We started with a nanobody of 121 residues, set against the ferredoxin subunit of a benzene/toluene dioxygenase from Nevskiaceae.

Here was the target: MGQRIHACNVQELADGEKRVVANAPLALAVCRVKDEWFAFENNCTHEDFPLTEGAVDGTEIECALHGARFCLRTGEIRAVPASCPIRVFPVHVNGDAVYVELP

And here was the starting binder: QVQLVESGGGVVQPGRSLRLSCAASGFTYSPVSMGWYRQAPGKQRELVASIYIKYSYINYADSVKGRFTISRDNSKNTMYLQMNSLKPEDTAVYYCAKLVRLSDGYLYMYWGQGTQVTVSS

A model of the two together, with the target as the first chain:
Amino acid sequence: MGQRIHACNVQELADGEKRVVANAPLALAVCRVKDEWFAFENNCTHEDFPLTEGAVDGTEIECALHGARFCLRTGEIRAVPASCPIRVFPVHVNGDAVYVELP
Amino acid sequence: QVQLVESGGGVVQPGRSLRLSCAASGFTYSPVSMGWYRQAPGKQRELVASIYIKYSYINYADSVKGRFTISRDNSKNTMYLQMNSLKPEDTAVYYCAKLVRLSDGYLYMYWGQGTQVTVSS
Repeated sequence: MGQRIHACNVQELADGEKRVVANAPLALAVCRVKDEWFAFENNCTHEDFPLTEGAVDGTEIECALHGARFCLRTGEIRAVPASCPIRVFPVHVNGDAVYVELP
Repeated sequence: QVQLVESGGGVVQPGRSLRLSCAASGFTYSPVSMGWYRQAPGKQRELVASIYIKYSYINYADSVKGRFTISRDNSKNTMYLQMNSLKPEDTAVYYCAKLVRLSDGYLYMYWGQGTQVTVSS
């Protein structure tokens, strides 16, 4: 059964900024790239480590621990040492509110 | 059933200190992370501090760096938050939490009931 989480408001994040979504039942983060919004499980699949400590580069995120990279749109691997994709979730922007849909 | 119980909250003047404790009981899986979160009136819950177990990586919110210290005592299965130089902006309900990976592969948040911290003159 799905669940919609209010992650933040649009004005709370600038281009390239990320945020832990603390009210979620899962390890969740959101990221803004220009006017696009992405939501992902805040954990690197190579090692258990928060992705929000890493860097956003275009529509990719790099884990700070060993440099694994993932696509923010799809979760797909973009650089070793990652061997599994990250989980991503749909984002809906409704007025000023940014919502994430969880499974 | 996992239960997380916070204690140590209270009302204090600005510049003073408090120490929060989080005791865990019941059956538990090895957590990926343990941490403290807070929620001020009218605001969303936010991360305060966390420990990622495997690498002992500690992360603090920018607003508390240098003032707050998270720690664990494995012998007592207890987590602490030492809060120094408290400011009115730190007023919130503080929650202890664990991140646990379940068999479906997701990392789930488990929460305590919260303890109130009020910083006012």

All structures, and every change's effect on binding, were predicted by computer rather than measured. Numbering ran sequentially along each chain, not by an antibody scheme.

The binder's CDR2 loop laid Y52, Y55 and Y57 against an acidic stretch of the target, from E47 to E53. Its CDR3 loop made backbone hydrogen bonds with target P25 and A27 and reached across to R87. This design was our first lead.

## Candidate 1

The first change was Y to L at position 108, where the tyrosine had rested against target L26. With this change, the binder was predicted to bind more strongly, and it became the current lead. The leucine only grazed target P25, but binder M109 reached target A27, and binder W111 bonded to the backbone of target A24. Other contacts disappeared, so the reason was uncertain.

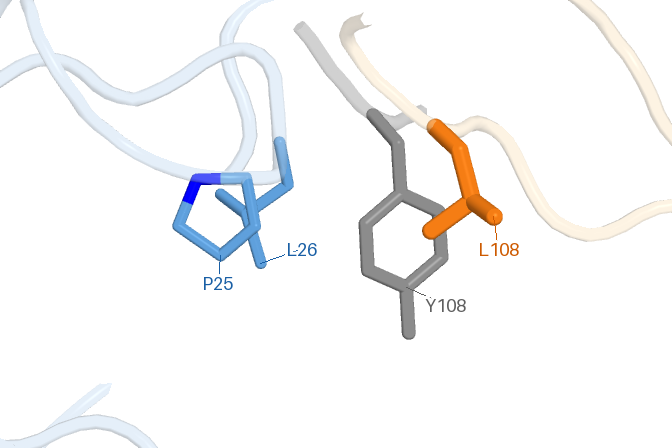
Y to L at position 108, with the old side chain gray, the new one orange, and target P25 and L26 blue. Throughout, dashed lines are the polar contacts of just the one model drawn; the text goes by what most predictions agree on, which may be fewer bonds.

## Candidate 2

Next came V to K at position 32, Y to Q at 55 and M to V at 109. On the target, the valine had touched D48, the tyrosine E47 and L65, and the methionine P25 through A27. For predicted binding, the combination was highly detrimental, and we kept the lead. No reliable pose emerged to show which change was responsible.

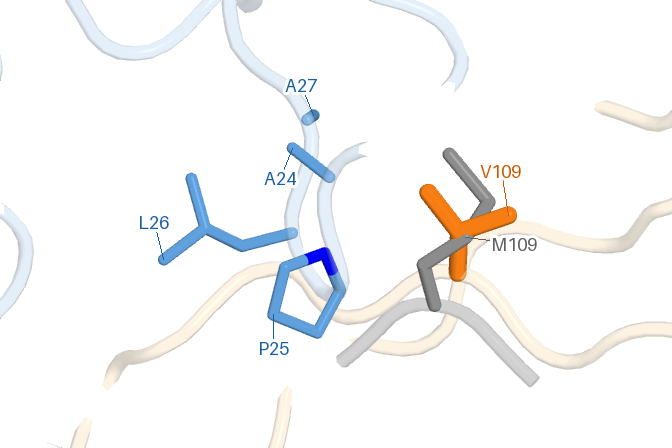
M to V at position 109, beside target A24 through A27.

## Candidate 3

This candidate combined Y to K at position 52, N to M at 59 and L to V at 99. The old residues had, respectively, covered target D48 through P50, brushed E53 and touched A27. Against the current lead, computed binding came out far worse, and the changes were dropped. The binder's placement was too uncertain to explain why.

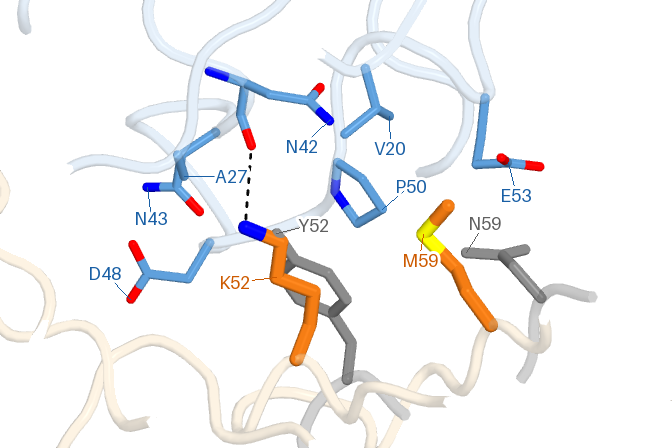
Y to K at position 52 and N to M at 59, with target D48, P50 and E53.

## Candidate 4

Here we had Y to S at position 55 and L to G at 107. The tyrosine had hydrogen-bonded to target E47 and leaned on L65, while the leucine touched target N43. Following these changes, the complex showed improved predicted binding, giving us a new lead.

The serine made little contact, and binder K54 lost its salt bridge to target E47. However, the glycine's backbone bonded to target E41 and R87, and binder Q44 bonded to target H6. Those gains may have outweighed the losses, though neither change was isolated.

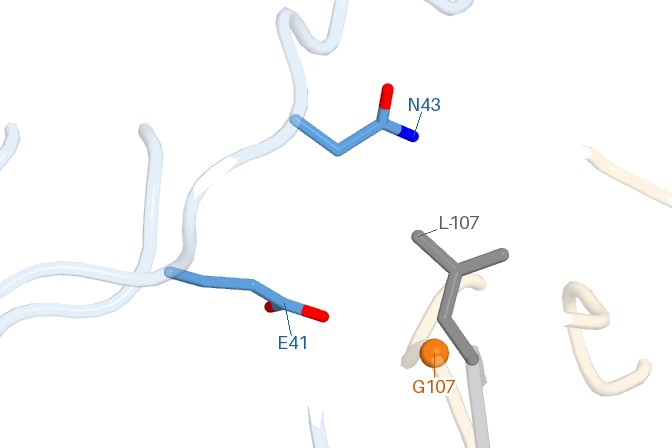
L to G at position 107, near target E41 and N43.

## Candidate 5

Then came L to R at position 99, G to L at 107 and M to Q at 109. The leucine had touched target A27, the glycine E41 and R87, and the methionine P25 through A27. Changed this way, the binder was expected to bind much less strongly, so the lead stood. It could not be placed confidently on the target.

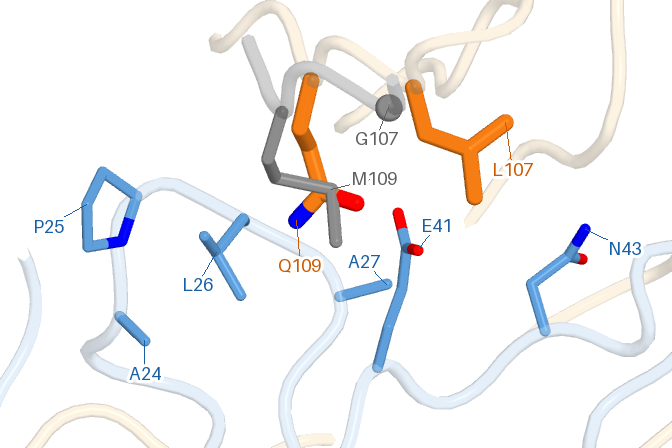
G to L at position 107 and M to Q at 109, with target P25 through A27, E41 and N43.

## Candidate 6

Now we had just G to L at position 107 and M to Q at 109, replacing the same partners of target E41, R87 and P25 through A27. For modelled binding, the pair was detrimental and was not kept.

The leucine lay against target E41 and N43. The glutamine retained the backbone bond to target P25 but lost L26 and A27, perhaps being too polar for that patch. Candidate 5 had fared worse still, suggesting that a long, charged arginine fitted poorly at binder position 99.

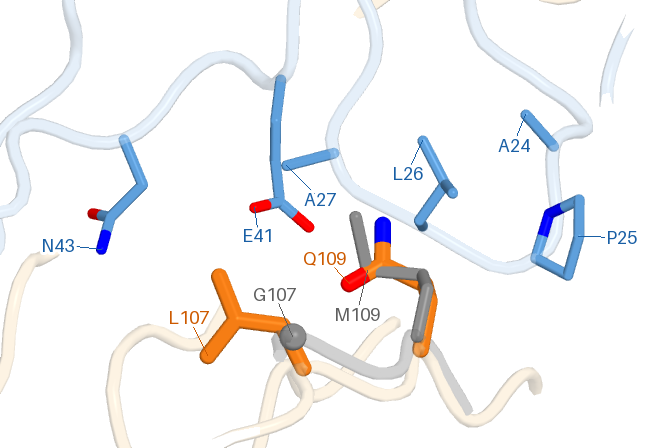
M to Q at position 109 and G to L at 107, beside target P25 through A27, E41 and N43.

## Candidate 7

A single change, Y to K at position 57, replaced a ring that lay against target F49, P50 and E53 and hydrogen-bonded to E53. Compared with the current lead, predicted binding was far worse, and the tyrosine stayed. There was no trustworthy pose, but a positive charge apparently could not replace the ring's packing in this design, even near a glutamate.

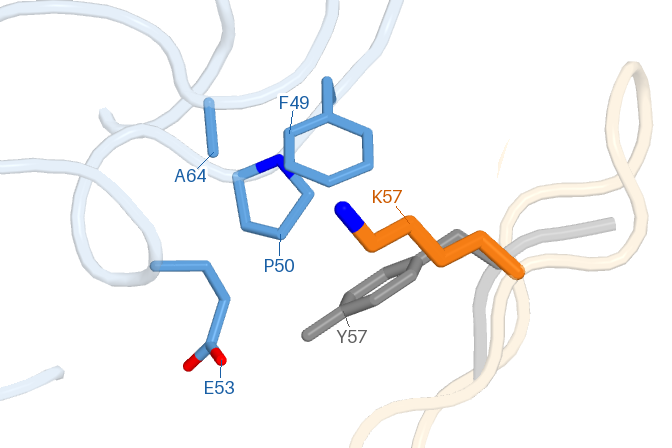
Y to K at position 57, laid onto the earlier design's pose beside target F49, P50 and E53.

## Candidate 8

Y to N at position 57 came with Y to Q at 106. The first tyrosine had contacted target F49, P50 and E53, and the second R87. After these changes, the modelled complex showed impaired binding, and the lead held. The glutamine added a hydrogen bond to target R87, while the asparagine kept only F49. That reduced coverage was a plausible cause, though either change could have contributed.

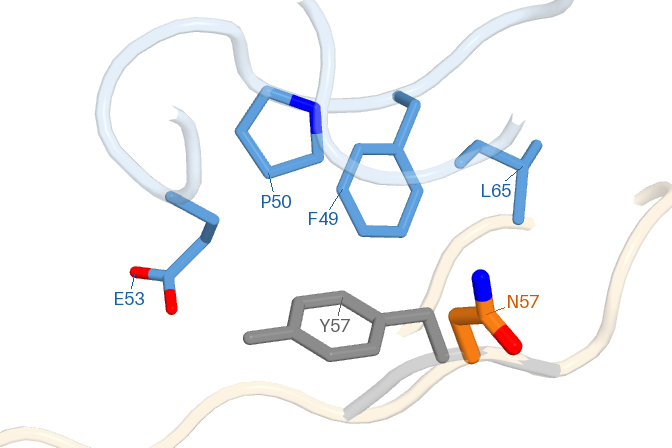
Y to N at position 57, with target F49, P50 and E53.

## Candidate 9

This one carried V to Y at position 32, N to S at 59 and L to H at 99, whose target partners had been D48, E53 and A27. With all three, the binder was predicted to bind far more weakly and was set aside. The two rings kept those partners, but the serine lost the hydrogen bond to target E53, and binder M109 left target A27. Crowding or the missing bond might have been responsible.

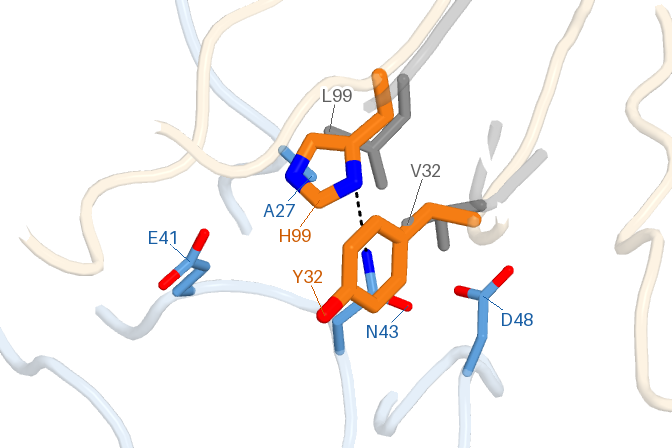
V to Y at position 32 and L to H at 99, near target D48 and A27.

## Candidate 10

Within CDR3, we had R to T at position 101, Y to L at 106 and L to V at 108. The arginine had formed a salt bridge with target D48, the tyrosine had touched R87, and the leucine had skimmed P25. For computed binding, this set was severely detrimental and went no further. Losing the charge pair may have mattered, but there was no dependable structure to consult.

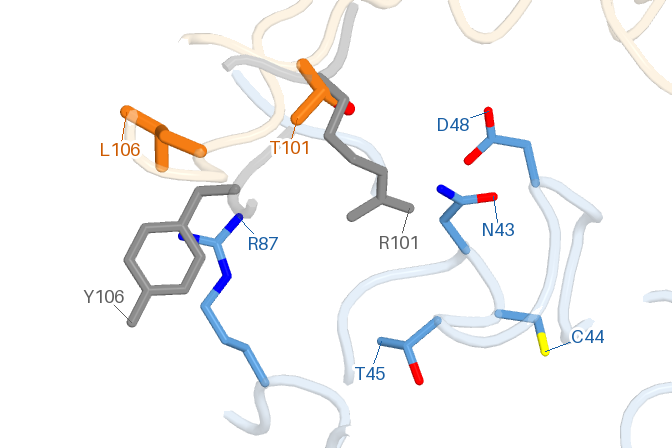
R to T at position 101 and Y to L at 106, with target D48 and R87.

## Candidate 11

Next were L to T at position 99, G to L at 107 and L to Y at 108. The outgoing residues had, in order, touched target A27, bonded to E41 and R87, and grazed P25. Against the current lead, predicted binding was better, and all three were carried forward.

The threonine hardly reached target A27, while binder L107 paired backbones with it and nestled against target E41 and N43. The tyrosine met target L26, and binder R101 moved its salt bridge from target D48 to E41. Perhaps the smaller threonine helped the loop settle, but the gain belonged to the combination.

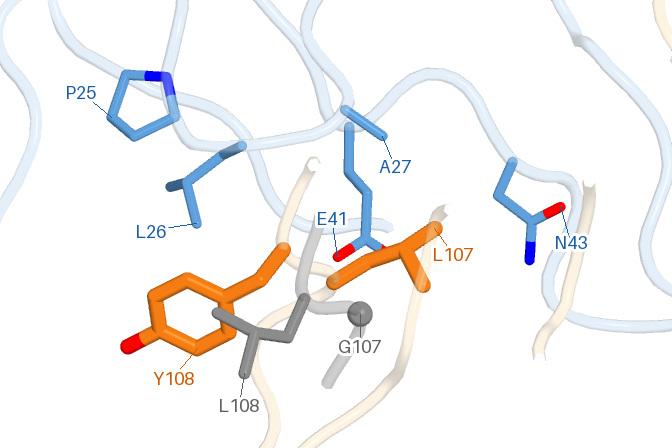
G to L at position 107 and L to Y at 108, beside target L26, A27, E41 and N43.

## Candidate 12

Here came S to Y at position 55, D to S at 104 and Y to R at 108. The old serine had lightly touched target E47 through F49, the aspartate had brushed R87, and the tyrosine had covered L26. Following these changes, predicted binding was greatly impaired, and we kept the lead.

Binder Y55 engaged target E47 and L65, and the new serine's backbone bonded to target R87. The arginine scarcely reached target P25 and L26, suggesting a poor match for that nonpolar surface.

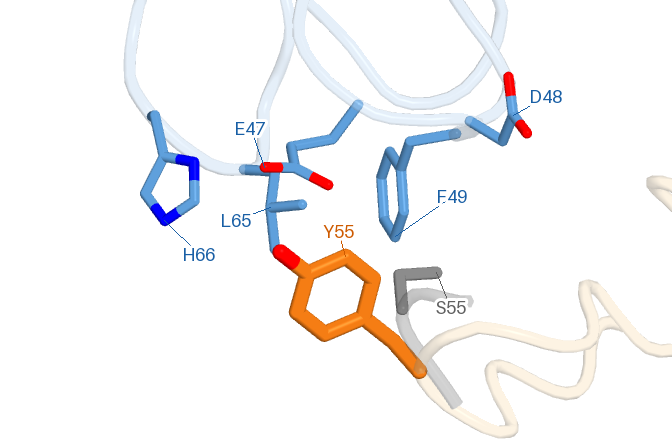
S to Y at position 55, with target E47 through F49 and L65.

## Candidate 13

S to Y at position 55 was then paired with L to G at 102. The serine had skimmed target E47 through F49, and the leucine had no consistent partner. With this pair, the binder was expected to bind less strongly, so neither was kept. The tyrosine and binder K54 both engaged target E47, and the glycine made no lasting contact. These contacts did not explain the decline.

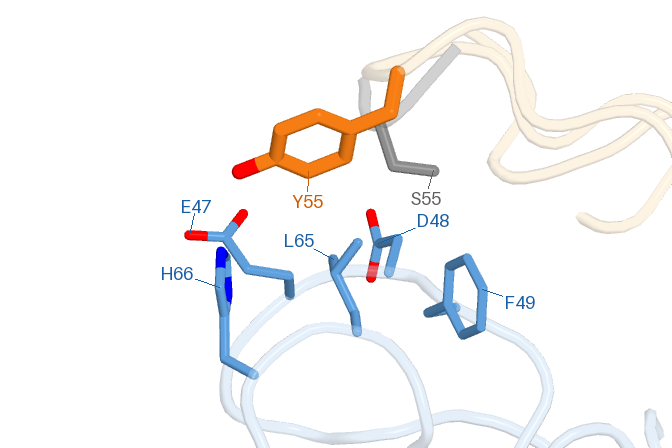
S to Y at position 55, near target E47, L65 and H66.

## Candidate 14

This time, S to Y at position 55, bordering target E47 through F49, came with Y to R at 108, which removed the ring from target L26. For predicted binding, the pair was strongly detrimental, leaving the lead in place. As in candidate 12, the arginine made only glancing contact, and binder R101 switched from target E41 to D48. The large loss therefore did not require the change at 104.

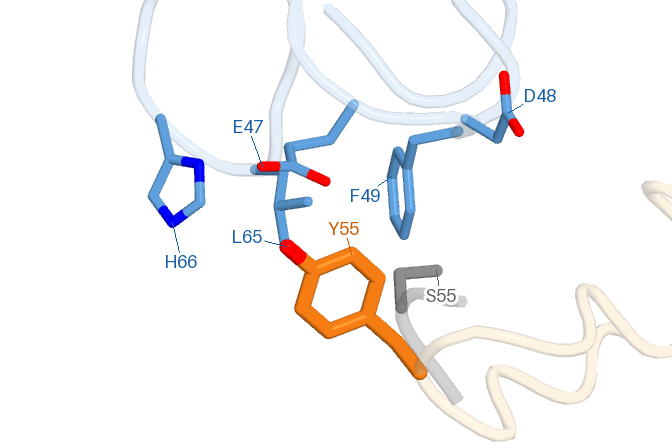
S to Y at position 55, beside target E47, F49 and L65.

## Candidate 15

We moved to Y to F at position 52, N to D at 59 and M to W at 109. Their target partners had been D48 through P50, E53, and P25 through A27. Relative to the current lead, modelled binding was far worse, and the set was dropped.

Both aromatic replacements preserved their contacts, and the tryptophan added a hydrogen bond to the backbone of target L26. The aspartate, however, traded a hydrogen bond for a negative charge beside target E53, making repulsion the likeliest suspect.

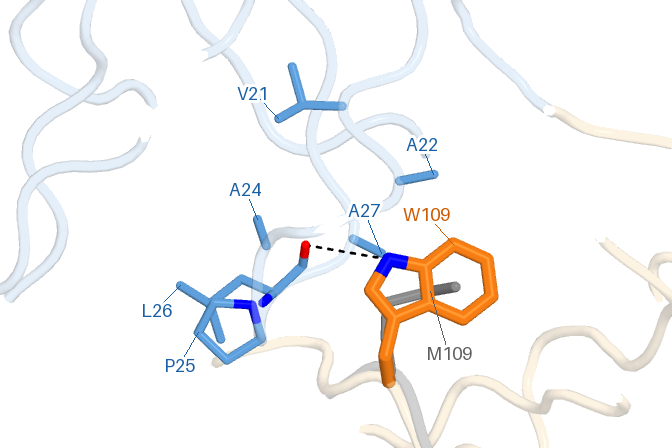
M to W at position 109, with target P25, L26 and A27.

## Candidate 16

S to Y at position 55 now appeared alone, replacing the light touch on target E47 through F49. After this change, the complex showed impaired computed binding, and the serine stayed.

The tyrosine bonded to target E47 and met L65, and binder K54 regained its salt bridge. But binder N59 lost its packing against target E53, so the ring may have unsettled the loop in this pose. The steeper decline in candidate 14 pointed to an additional cost from arginine at 108.

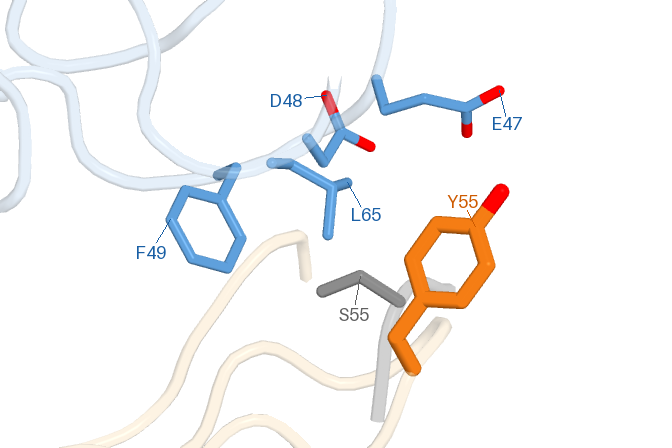
S to Y at position 55, near target E47, D48, F49 and L65.

## Candidate 17

Three CDR2 changes came together: Y to P at position 52, S to Y at 55 and Y to V at 57. The two old tyrosines had covered target D48 through P50 and E53, while the serine brushed E47 through F49. Changed this way, the binder was predicted to bind more strongly, and it became the current lead.

The pose shifted. The proline made only faint contact, the valine had no steady partner, and binder Y55 now bonded to the backbone of target H46 while lying against E47 and D48. The binder's framework residue L47 took over target F49, P50 and E53. That replacement packing may explain why the old rings became dispensable, although no single change could be credited.

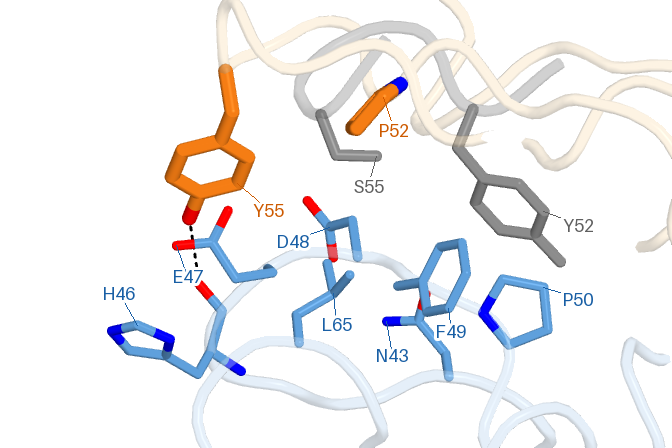
Y to P at position 52 and S to Y at 55, with target H46 through P50.

## Candidate 18

V to I at position 32 enlarged a side chain resting against target D48. For predicted binding, the change was about neutral, and we retained the valine. The isoleucine kept the same partner, suggesting room for the extra carbon, and binder Y108 gained contact with target P25 without evident benefit.

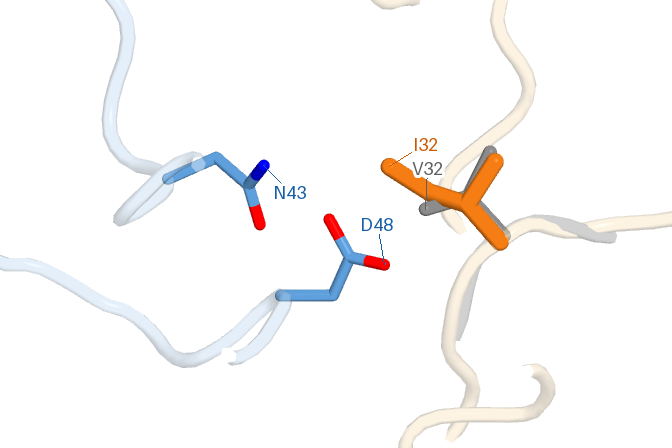
V to I at position 32, beside target N43 and D48.

## The design and its target

Candidate 17 ranked highest in the series, with predicted binding far better than the start and a confidently modelled interface. Its net changes were Y to P at position 52, Y to V at 57 and L to T at 99.

Its sequence was: QVQLVESGGGVVQPGRSLRLSCAASGFTYSPVSMGWYRQAPGKQRELVASIPIKYSVINYADSVKGRFTISRDNSKNTMYLQMNSLKPEDTAVYYCAKTVRLSDGYLYMYWGQGTQVTVSS

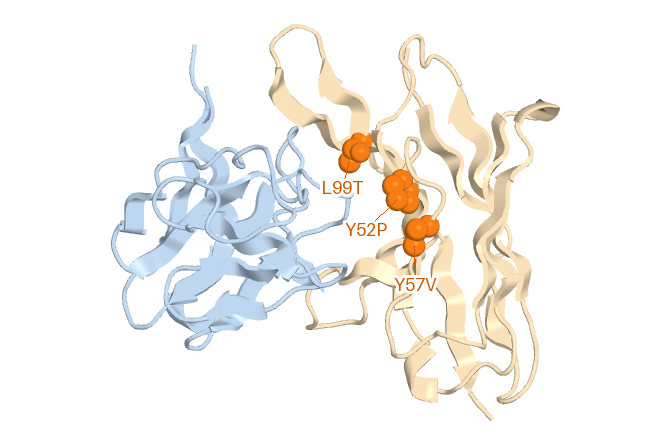
The whole final complex, with the target pale blue, the binder pale orange, and side chains differing from the start as orange spheres.

So what did the predictions favor? In CDR3, they favored backbone pairing with target A27 and P25 through binder L107 and M109, both nonpolar, with aromatic Y106 and Y108 against target L26 and positive R101 near target E41. Compact side chains suited binder positions 32 and 99.

They also favored hydrophobic cover for target F49 and P50, supplied either by CDR2 tyrosines or, in the best pose, by binder L47. In that pose, binder Y55 offered a ring and a hydrogen bond to target H46 through D48, while framework Q44, R45 and W111 met the target's K18 to A22 stretch.

The predictions argued against arginine at binder positions 99 and 108, lysine at 57 and, less certainly, aspartate at 59 or glutamine at 109. Extra contacts alone were a poor guide: tyrosine at 55 lowered predicted binding by itself, yet belonged to the best design once its neighbors changed with it.